The target is the CRISPR-associated endonuclease Cas6 from Synergistota: MLDLMFSVSGDTIPADHGYFLHSALSELLPFHHDDKQRGLTGVHPISGTLCGGRKLAITDRSRLIIRVARDRVADYLELCEKRLEIGDSSILVGVPSSRSLVPAAALWSRLVTIKGFTSPPEFLDAAQRQIADLGIEGKARLLFRKGVSSKEGKTDNLAKSPFVKRTLNIKGREVVGFSLVVDELTADESLHLQIRGLGGRRSMGCGIFLPAL

The starting binder is a nanobody: QVQLVESGGGLVQPGGSLRLSCAASGFTFSDYSMNWVRQPPGKGLEWVSAILDDGDLMYYADSVEGRFTIIRDNDKKMVYLQMTSLKTEDTAVYYCARVDGGRLMTSAEGFEPEGQGTQVTVSS

Structure prediction before any mutation:
Amino acid sequence: MLDLMFSVSGDTIPADHGYFLHSALSELLPFHHDDKQRGLTGVHPISGTLCGGRKLAITDRSRLIIRVARDRVADYLELCEKRLEIGDSSILVGVPSSRSLVPAAALWSRLVTIKGFTSPPEFLDAAQRQIADLGIEGKARLLFRKGVSSKEGKTDNLAKSPFVKRTLNIKGREVVGFSLVVDELTADESLHLQIRGLGGRRSMGCGIFLPAL
Amino acid sequence: QVQLVESGGGLVQPGGSLRLSCAASGFTFSDYSMNWVRQPPGKGLEWVSAILDDGDLMYYADSVEGRFTIIRDNDKKMVYLQMTSLKTEDTAVYYCARVDGGRLMTSAEGFEPEGQGTQVTVSS
């Protein structure tokens, strides 16, 4: 497993683009839609500068990054110089490069989804169980989100927790998840978690882990 | 070219509050995760808090969780650390730090301060 990286050029894309990006890849590369291949492959969210209207501006630092088995790299190189339609926007895929997965004592993912677990305490327990099922003894921790000031007394939601859910939009339906840190990892556990991820929808940007610094 | 200018430190009694500021220039601020790192007297650097590039995700060291709040203002290119319920253990020089590409920092390992820092002293 490695990260296959492409430069991208364009104007803006939706900030919540995981489903659109997955759909665009599946349309261009029919093998990407294969459920067996989605189980091995992760598609990182495209980074950019937040701008108005829930959009990301594409910069010279923006990358399309696919976490992929080594024997699948040649298939994904077909993306080079292709245009991807992401919602009502488009990007041009450019020059490929790669990076190896590196071990780190702490990893994090911007969005992890676990079906049926949408409250922070229950989600954290479920994430910890999935980590243990991988033979990993690392500790899962939730990231905090910026609190929304509310006149309705939102403290009734999870006692003493300022956590706010993140969502992924799929055809107008919101899938709930959370940002997650897993620390106290050995080198082998770190690589194992990066290869396997947590939860579902890895082809839409969920449950893909990066080293924390 | 890259500049991070910390300010707002001072002397405060235990239980007090203080707000630190960091003015950033010389880079595209909204492309970076921002952090606070501190150095207690006679000790090494200690990571305090992170706020990711989107401004929506924050992470805190266990020792400050619930007492400190990290805030960013991308329009003003500012990072803040709102400190409450201060303890003598919070006495340190506080540095602002940036991390490339919206990545998360959770330790001060390998960190080198880019600014002068701001002194916080908590003493009765």
């Amino acid at each position: 497993m490695l990260d296959l990286m492409f430069s991208v050029s364009g104007d803006t894309i939706p900030a919540d683009h995981g489903y659109f990006l997955h759909s665009a890849l599946s349309e261009l590369l029919p093998f990407h839609h294969d459920d067996k291949q989605r189980g091995l492959t992760g598609v990182h969210p495209i980074s950019g500068t937040l701008c108005g209207g829930r959009k990301l501006a594409i910069t010279d630092r923006s990358r399309l990054i696919i976490r992929v088995a080594r024997d699948r790299v040649a298939d994904y190189l077909e993306l080079c110089e292709k245009r991807l339609e992401i919602g009502d926007s488009s990007i041009l895929v450019g020059v490929p490069s790669s990076r190896s997965l590196v071990p780190a004592a702490a990893l994090w993912s911007r969005l992890v989804t676990i079906k049926g677990f949408t409250s922070p305490p229950e989600f954290l327990d479920a994430a910890q169980r999935q980590i243990a099922d991988l033979g990993i003894e690392g500790k899962a921790r939730l990231l905090f989100r910026k609190g929304v000031s509310s006149k309705e007394g939102k403290t009734d939601n999870l006692a003493k927790s300022p956590f706010v859910k993140r969502t992924l939009n799929i055809k107008g339906r919101e899938v709930v998840g959370f940002s997650l840190v897993v620390d106290e990892l050995t080198a082998d556990e770190s690589l194992h978690l990066q290869i396997r991820g947590l939860g579902g929808r890895r082809s839409m940007g969920c449950g893909i882990f990066l080293p924390a610094l | 070219q890259v500049q991070l200018v910390e300010s707002g430190g001072g002397l405060v009694q235990p239980g007090g509050s203080l707000r630190l500021s960091c003015a950033a220039s010389g880079f595209t601020f909204s492309d970076y995760s921002m952090n606070w790192v501190r150095q207690p007297p006679g000790k090494g650097l200690e990571w305090v808090s992170a706020i990711l590039d989107d401004g929506d995700l924050m992470y805190y060291a266990d020792s400050v969780e619930g007492r400190f709040t990290i805030i960013r203002d991308n329009d003003k290119k500012m990072v803040y650390l709102q400190m409450t319920s201060l303890k003598t253990e919070d006495t340190a020089v506080y540095y602002c730090a940036r991390v490339d590409g919206g990545r998360l920092m959770t330790s001060a390992e390998g960190f080198e301060p880019e600014g002068q820092g701001t002194q916080v002293t908590v003493s009765s």

Numbering is sequential along each chain and follows no antibody scheme. Every structure and binding effect here is computed rather than measured.

The target site combines a hydrophobic patch (Trp108, Leu143, Val181), basic side chains (Arg61, Arg110, Arg145, Arg166) and accessible backbone at Phe144, Lys146 and Leu213. The nanobody meets it mainly through residues 52–60 and 100–107. Each variant is built on the best design so far, the incumbent.

## Variant 1: D31N+L57Y+M58W+G101Q

Compared with the starting design, D31N+L57Y+M58W+G101Q produces far looser predicted binding. Originally, binder Asp31 hydrogen-bonds to target Thr49, while binder Leu57 and Met58 lie along target residues 143–146. The variant has no reliable pose. The aromatics may crowd that stretch, but no substitution can be singled out, and none is kept.

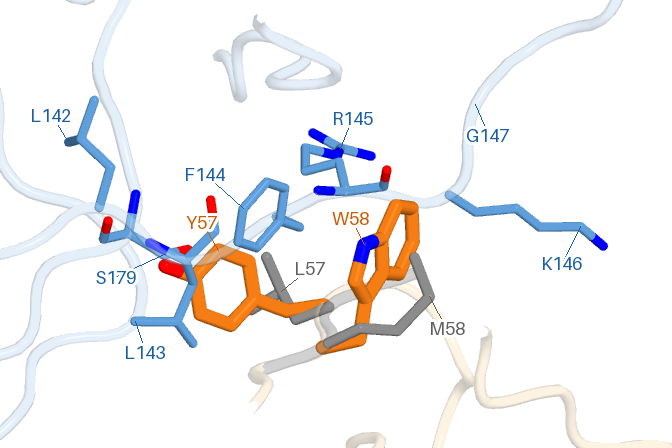
L57Y and M58W overlaid on the earlier pose near target Leu143 and Phe144, with old side chains gray, new ones orange and target residues blue. Dashes in these pictures mark polar contacts in a single prediction; only those that persist from model to model count as bonds in the text.

## Variant 2: D31N+D54M+G55D+G102N

Relative to the starting design, D31N+D54M+G55D+G102N is predicted to bind better, and it becomes the incumbent. Binder Asp55 takes over Asp54's salt bridges to target Arg110 and Arg166, adding a salt bridge and a backbone hydrogen bond to target Arg145. Binder Met54 rests against target Leu50 and Arg110.

Binder positions 31, 56 and 102 lose hydrogen bonds, and Leu57 leaves target Arg166. Moving the acid along and adding hydrophobic contact plausibly outweighs those losses, though the substitutions are not tested separately.

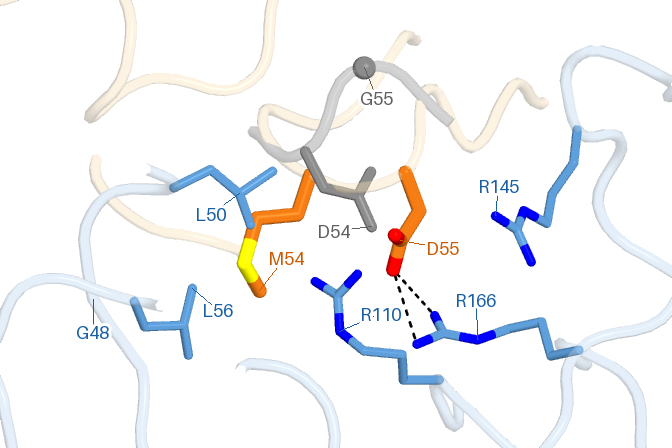
D54M and G55D beside target Leu50, Arg110, Arg145 and Arg166.

## Variant 3: N102V

With N102V in place, predicted binding falls sharply. Binder Asn102 grazes target Trp108 and Arg110, and valine only brushes target Ser47, Trp108 and Leu210. Elsewhere, binder Asp55 loses its backbone hydrogen bond while Asp56 and Thr106 regain contacts. A branched, nonpolar group may suit this charged neighborhood poorly, but the contacts do not explain so large a drop.

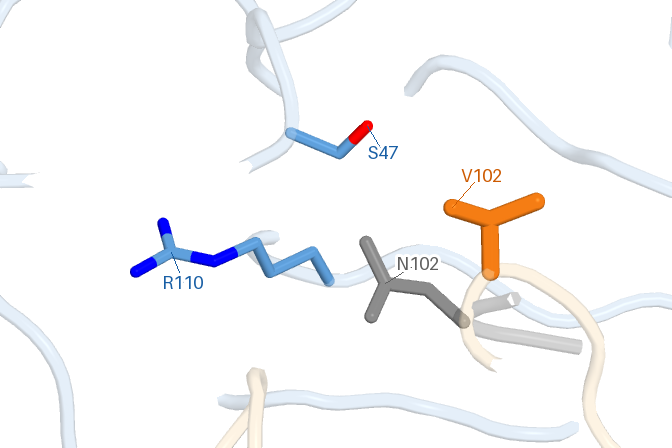
N102V near target Ser47 and Arg110.

## Variant 4: M54D+D100N+N102G+E109G

Compared with the incumbent, M54D+D100N+N102G+E109G produces looser modelled binding. Binder position 54 trades its packing for a salt bridge to target Arg110, and neutralizing binder Asp100 removes the bridge to target Arg61. Binder Gly102 makes only glancing contact, and position 109 has no stable partner before or after. The lost packing and lost bridge are both plausible causes.

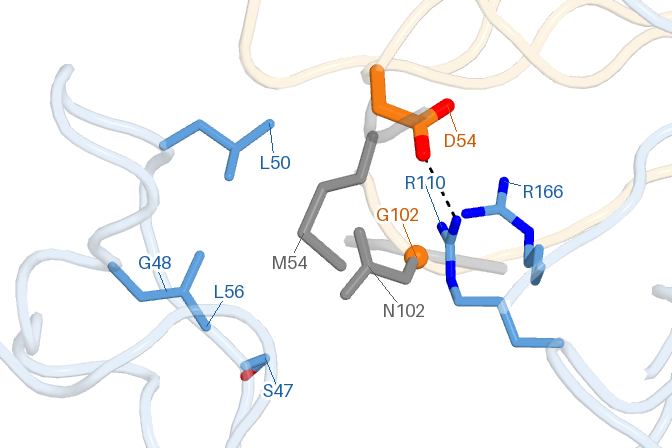
M54D and N102G with target Leu50, Leu56 and Arg110.

## Variant 5: L57I

Relative to the incumbent, L57I is expected to bind far worse. Binder Leu57 nestles against target Leu143, Arg145 and Ser179, whereas the isoleucine variant cannot be placed with confidence. The two side chains are equal in size and similarly hydrophobic, which suggests that leucine's shape matters.

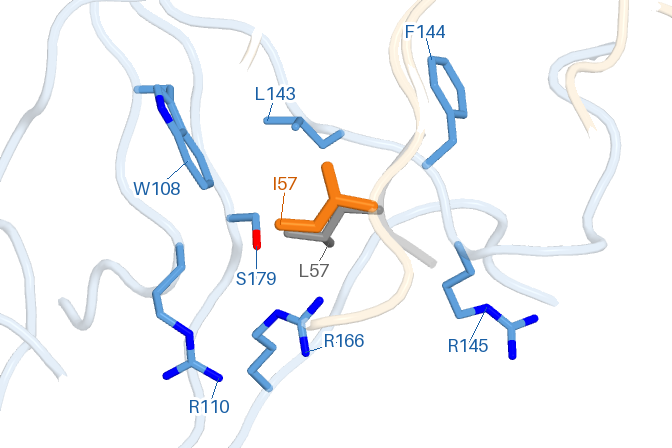
L57I among target Leu143, Arg145 and Ser179.

## Variant 6: M105D

With M105D in place, computed binding falls steeply. Binder Met105 only skims target Leu213, and the variant yields no dependable pose, so the contacts offer little explanation. The new charge might disturb the binder loop whose residues 104, 106 and 107 hydrogen-bond to the backbone of target Leu213.

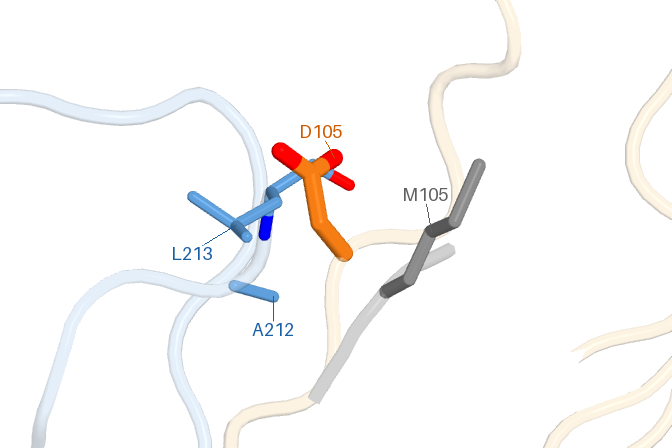
M105D overlaid on the earlier pose beside target Ala212 and Leu213.

## Variant 7: L104I

L104I, compared with the incumbent, produces much looser predicted binding. Binder Leu104 lies against target Trp108 and pairs its backbone with target Leu213. With isoleucine, no convincing arrangement emerges. Branching closer to the backbone may interfere with both interactions.

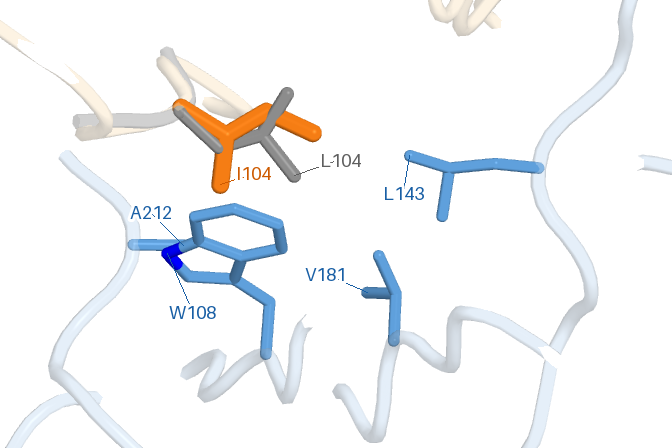
L104I near target Trp108, Leu143 and Val181.

## Variant 8: N102E

Relative to the incumbent, N102E is predicted to bind better and is carried forward. Where asparagine made only light contact, binder Glu102 forms a salt bridge with target Arg110. Binder Met54 also gains packing against target Ser47, and binder Leu104 against target Leu143, although binder Asp55 loses its backbone hydrogen bond. Glutamate's reach and negative charge probably account for the improvement.

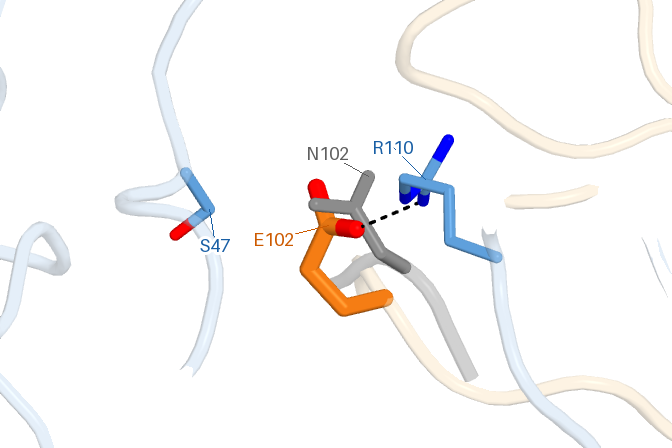
N102E beside target Ser47 and Arg110.

## Variant 9: N31Y

With N31Y in place, modelled binding falls. Binder Asn31 hardly reaches target Arg61, while tyrosine settles against target Thr59 and Arg61. Binder Leu57 adds contact with target Arg145, and binder Glu102 a hydrogen bond to target Ser47. These gains leave the decline unexplained: more contact need not mean a better design.

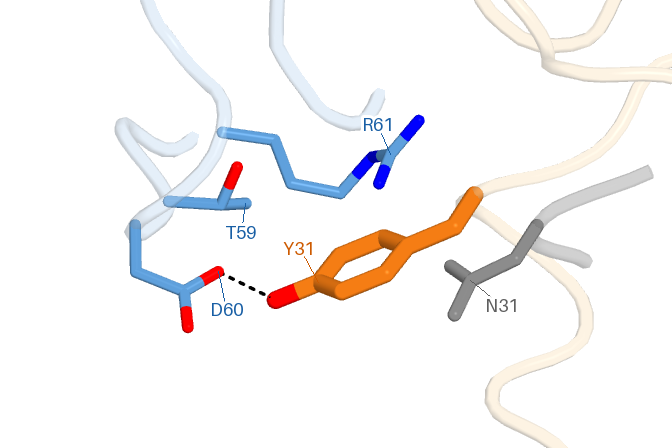
N31Y next to target Thr59, Asp60 and Arg61.

## Variant 10: L57R

Against the incumbent, L57R produces far looser computed binding. Binder Leu57 fits against target Leu143 and Ser179, but the arginine variant has no trustworthy pose. A long cation probably suits neither this space nor the nearby target arginines, consistent with the shape requirement suggested by L57I.

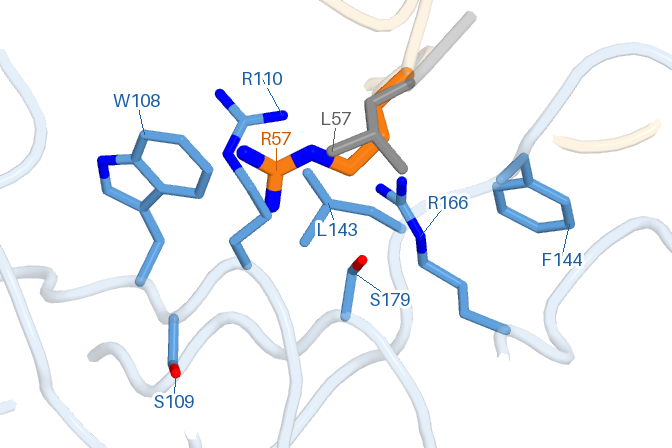
L57R overlaid on the earlier pose among target Arg110, Leu143, Arg166 and Ser179.

## Variant 11: L52F+D53A+D100N+L104I

Relative to the incumbent, L52F+D53A+D100N+L104I is expected to bind far worse, and its placement is uncertain. It alters both binder leucines that touch target Trp108 and removes the charge paired with target Arg61. Binder Asp53 has no steady contact to lose. L104I was damaging alone and could suffice here, so little follows about the other substitutions.

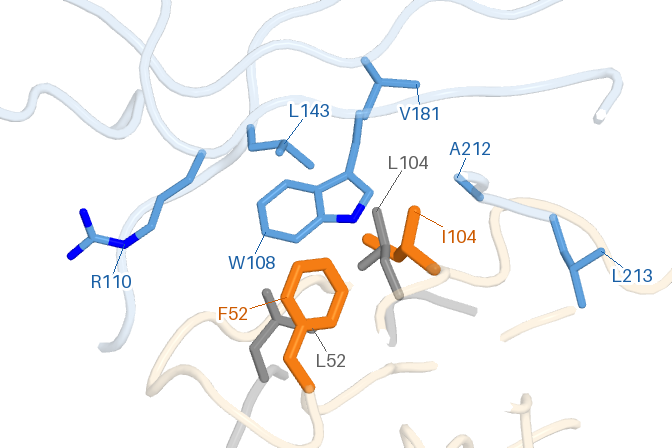
L104I and L52F around target Trp108 and Leu143.

## Variant 12: N31E+M54D+D55G+M105L

With N31E+M54D+D55G+M105L in place, predicted binding falls heavily and no reliable pose remains. The variant removes binder Met54, which contacts target Ser47, Leu56 and Arg110, and binder Asp55, which bridges target Arg110 and Arg166. Binder positions 31 and 105 touch only lightly, making the reversions at 54 and 55 likelier causes, although position 105 has also proved sensitive.

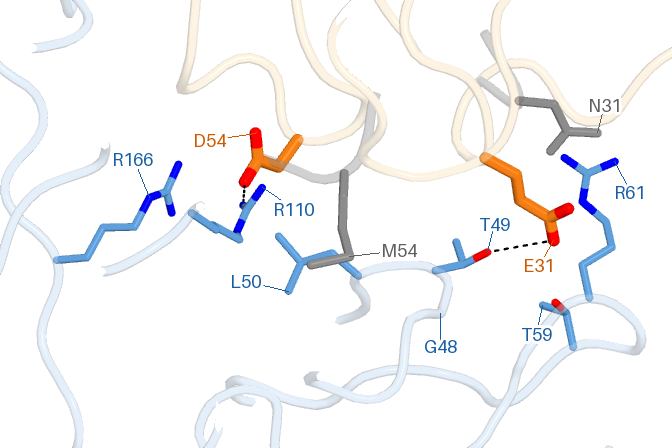
M54D and N31E with target Thr49, Arg61, Arg110 and Arg166.

## Variant 13: E102M

E102M, compared with the incumbent, produces looser modelled binding. Binder position 102 exchanges its salt bridge to target Arg110 for packing against target Ser47. Methionine has similar reach but no charge, supporting the inference that glutamate's carboxylate is what helps.

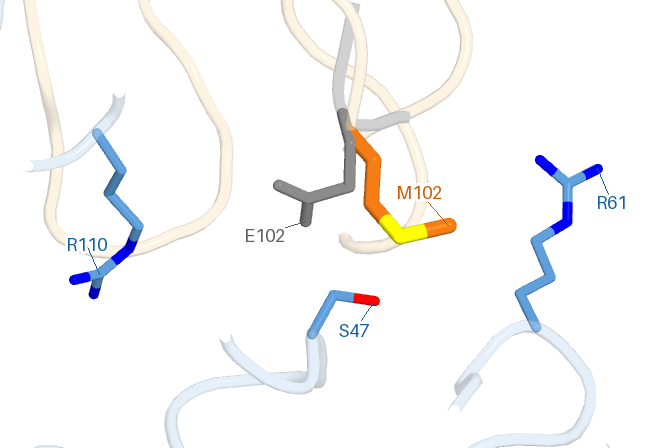
E102M near target Ser47, Arg61 and Arg110.

## Variant 14: D55G+D100N+E102G+L104I

Relative to the incumbent, D55G+D100N+E102G+L104I is predicted to bind far worse, with no clear placement on the target. It strips out the acids that pair with target Arg61, Arg110 and Arg166. That is probably costly, but the effect cannot be separated from that of L104I.

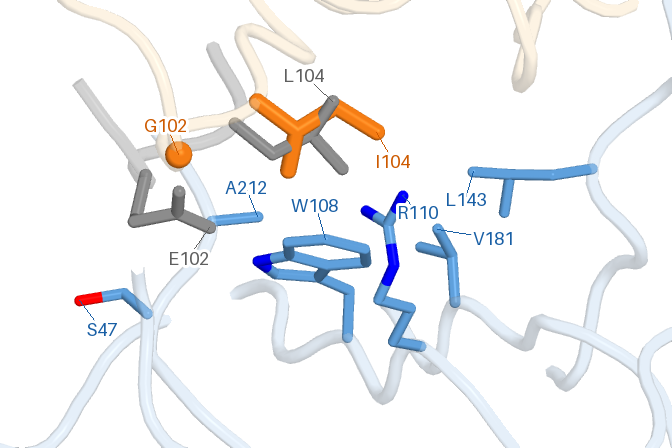
L104I and E102G with target Trp108, Arg110 and Leu143.

## Variant 15: L52I

With L52I in place, computed binding falls sharply. Both leucine and isoleucine at binder position 52 sit against target Trp108, so the contacts do not explain the result. The shifted branch may fit the indole ring less well.

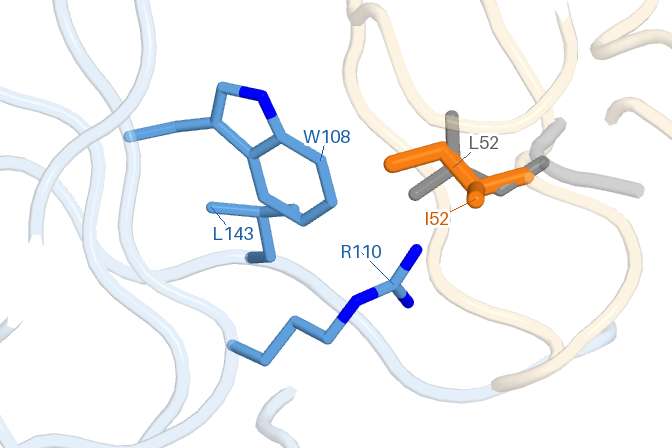
L52I beside target Trp108, Arg110 and Leu143.

## The final design and what the target wants

The best design is variant 8, which carries D31N+D54M+G55D+G102E relative to the start: QVQLVESGGGLVQPGGSLRLSCAASGFTFSNYSMNWVRQPPGKGLEWVSAILDMDDLMYYADSVEGRFTIIRDNDKKMVYLQMTSLKTEDTAVYYCARVDGERLMTSAEGFEPEGQGTQVTVSS

Its predicted binding is far better than the starting design's, and its interface is modelled with moderate confidence.

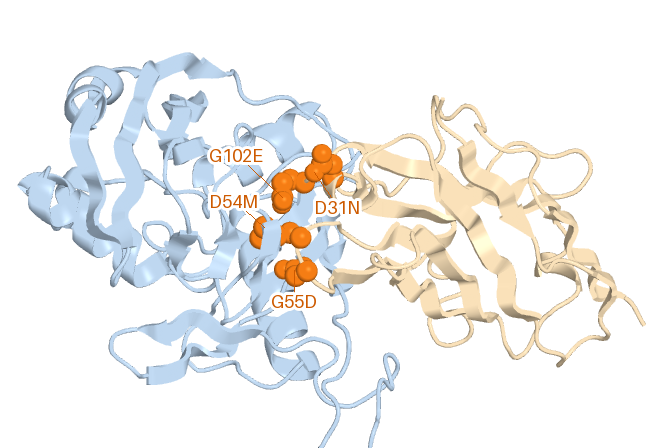
The final complex, with the target pale blue, the binder pale orange and side chains that differ from the start as orange spheres.

The predictions favor acids placed to meet the target's arginines: binder Asp55 with target Arg110 and Arg166, Glu102 with target Arg110, Asp100 with target Arg61, and Asp62 with target Arg141. Only Glu102 is supported by single substitutions. Placement appears to matter more than total charge, since the favored combination has methionine at binder position 54, and aspartate at 105 fares badly.

For the target's Trp108 and Leu143 patch, the predictions favor leucine at binder positions 52, 57 and 104, where even isoleucine is strongly disfavored. The modelled interface also rests on backbone pairing, from binder Asp56 and Met58 to target Lys146 and Phe144, and from binder Leu104, Thr106 and Ser107 to target Leu213. Binder Tyr59 and Tyr60 add aromatic packing, though neither is varied.

On the binder, the predictions argue against reshaping those leucines, putting valine or methionine at 102, or placing tyrosine at 31.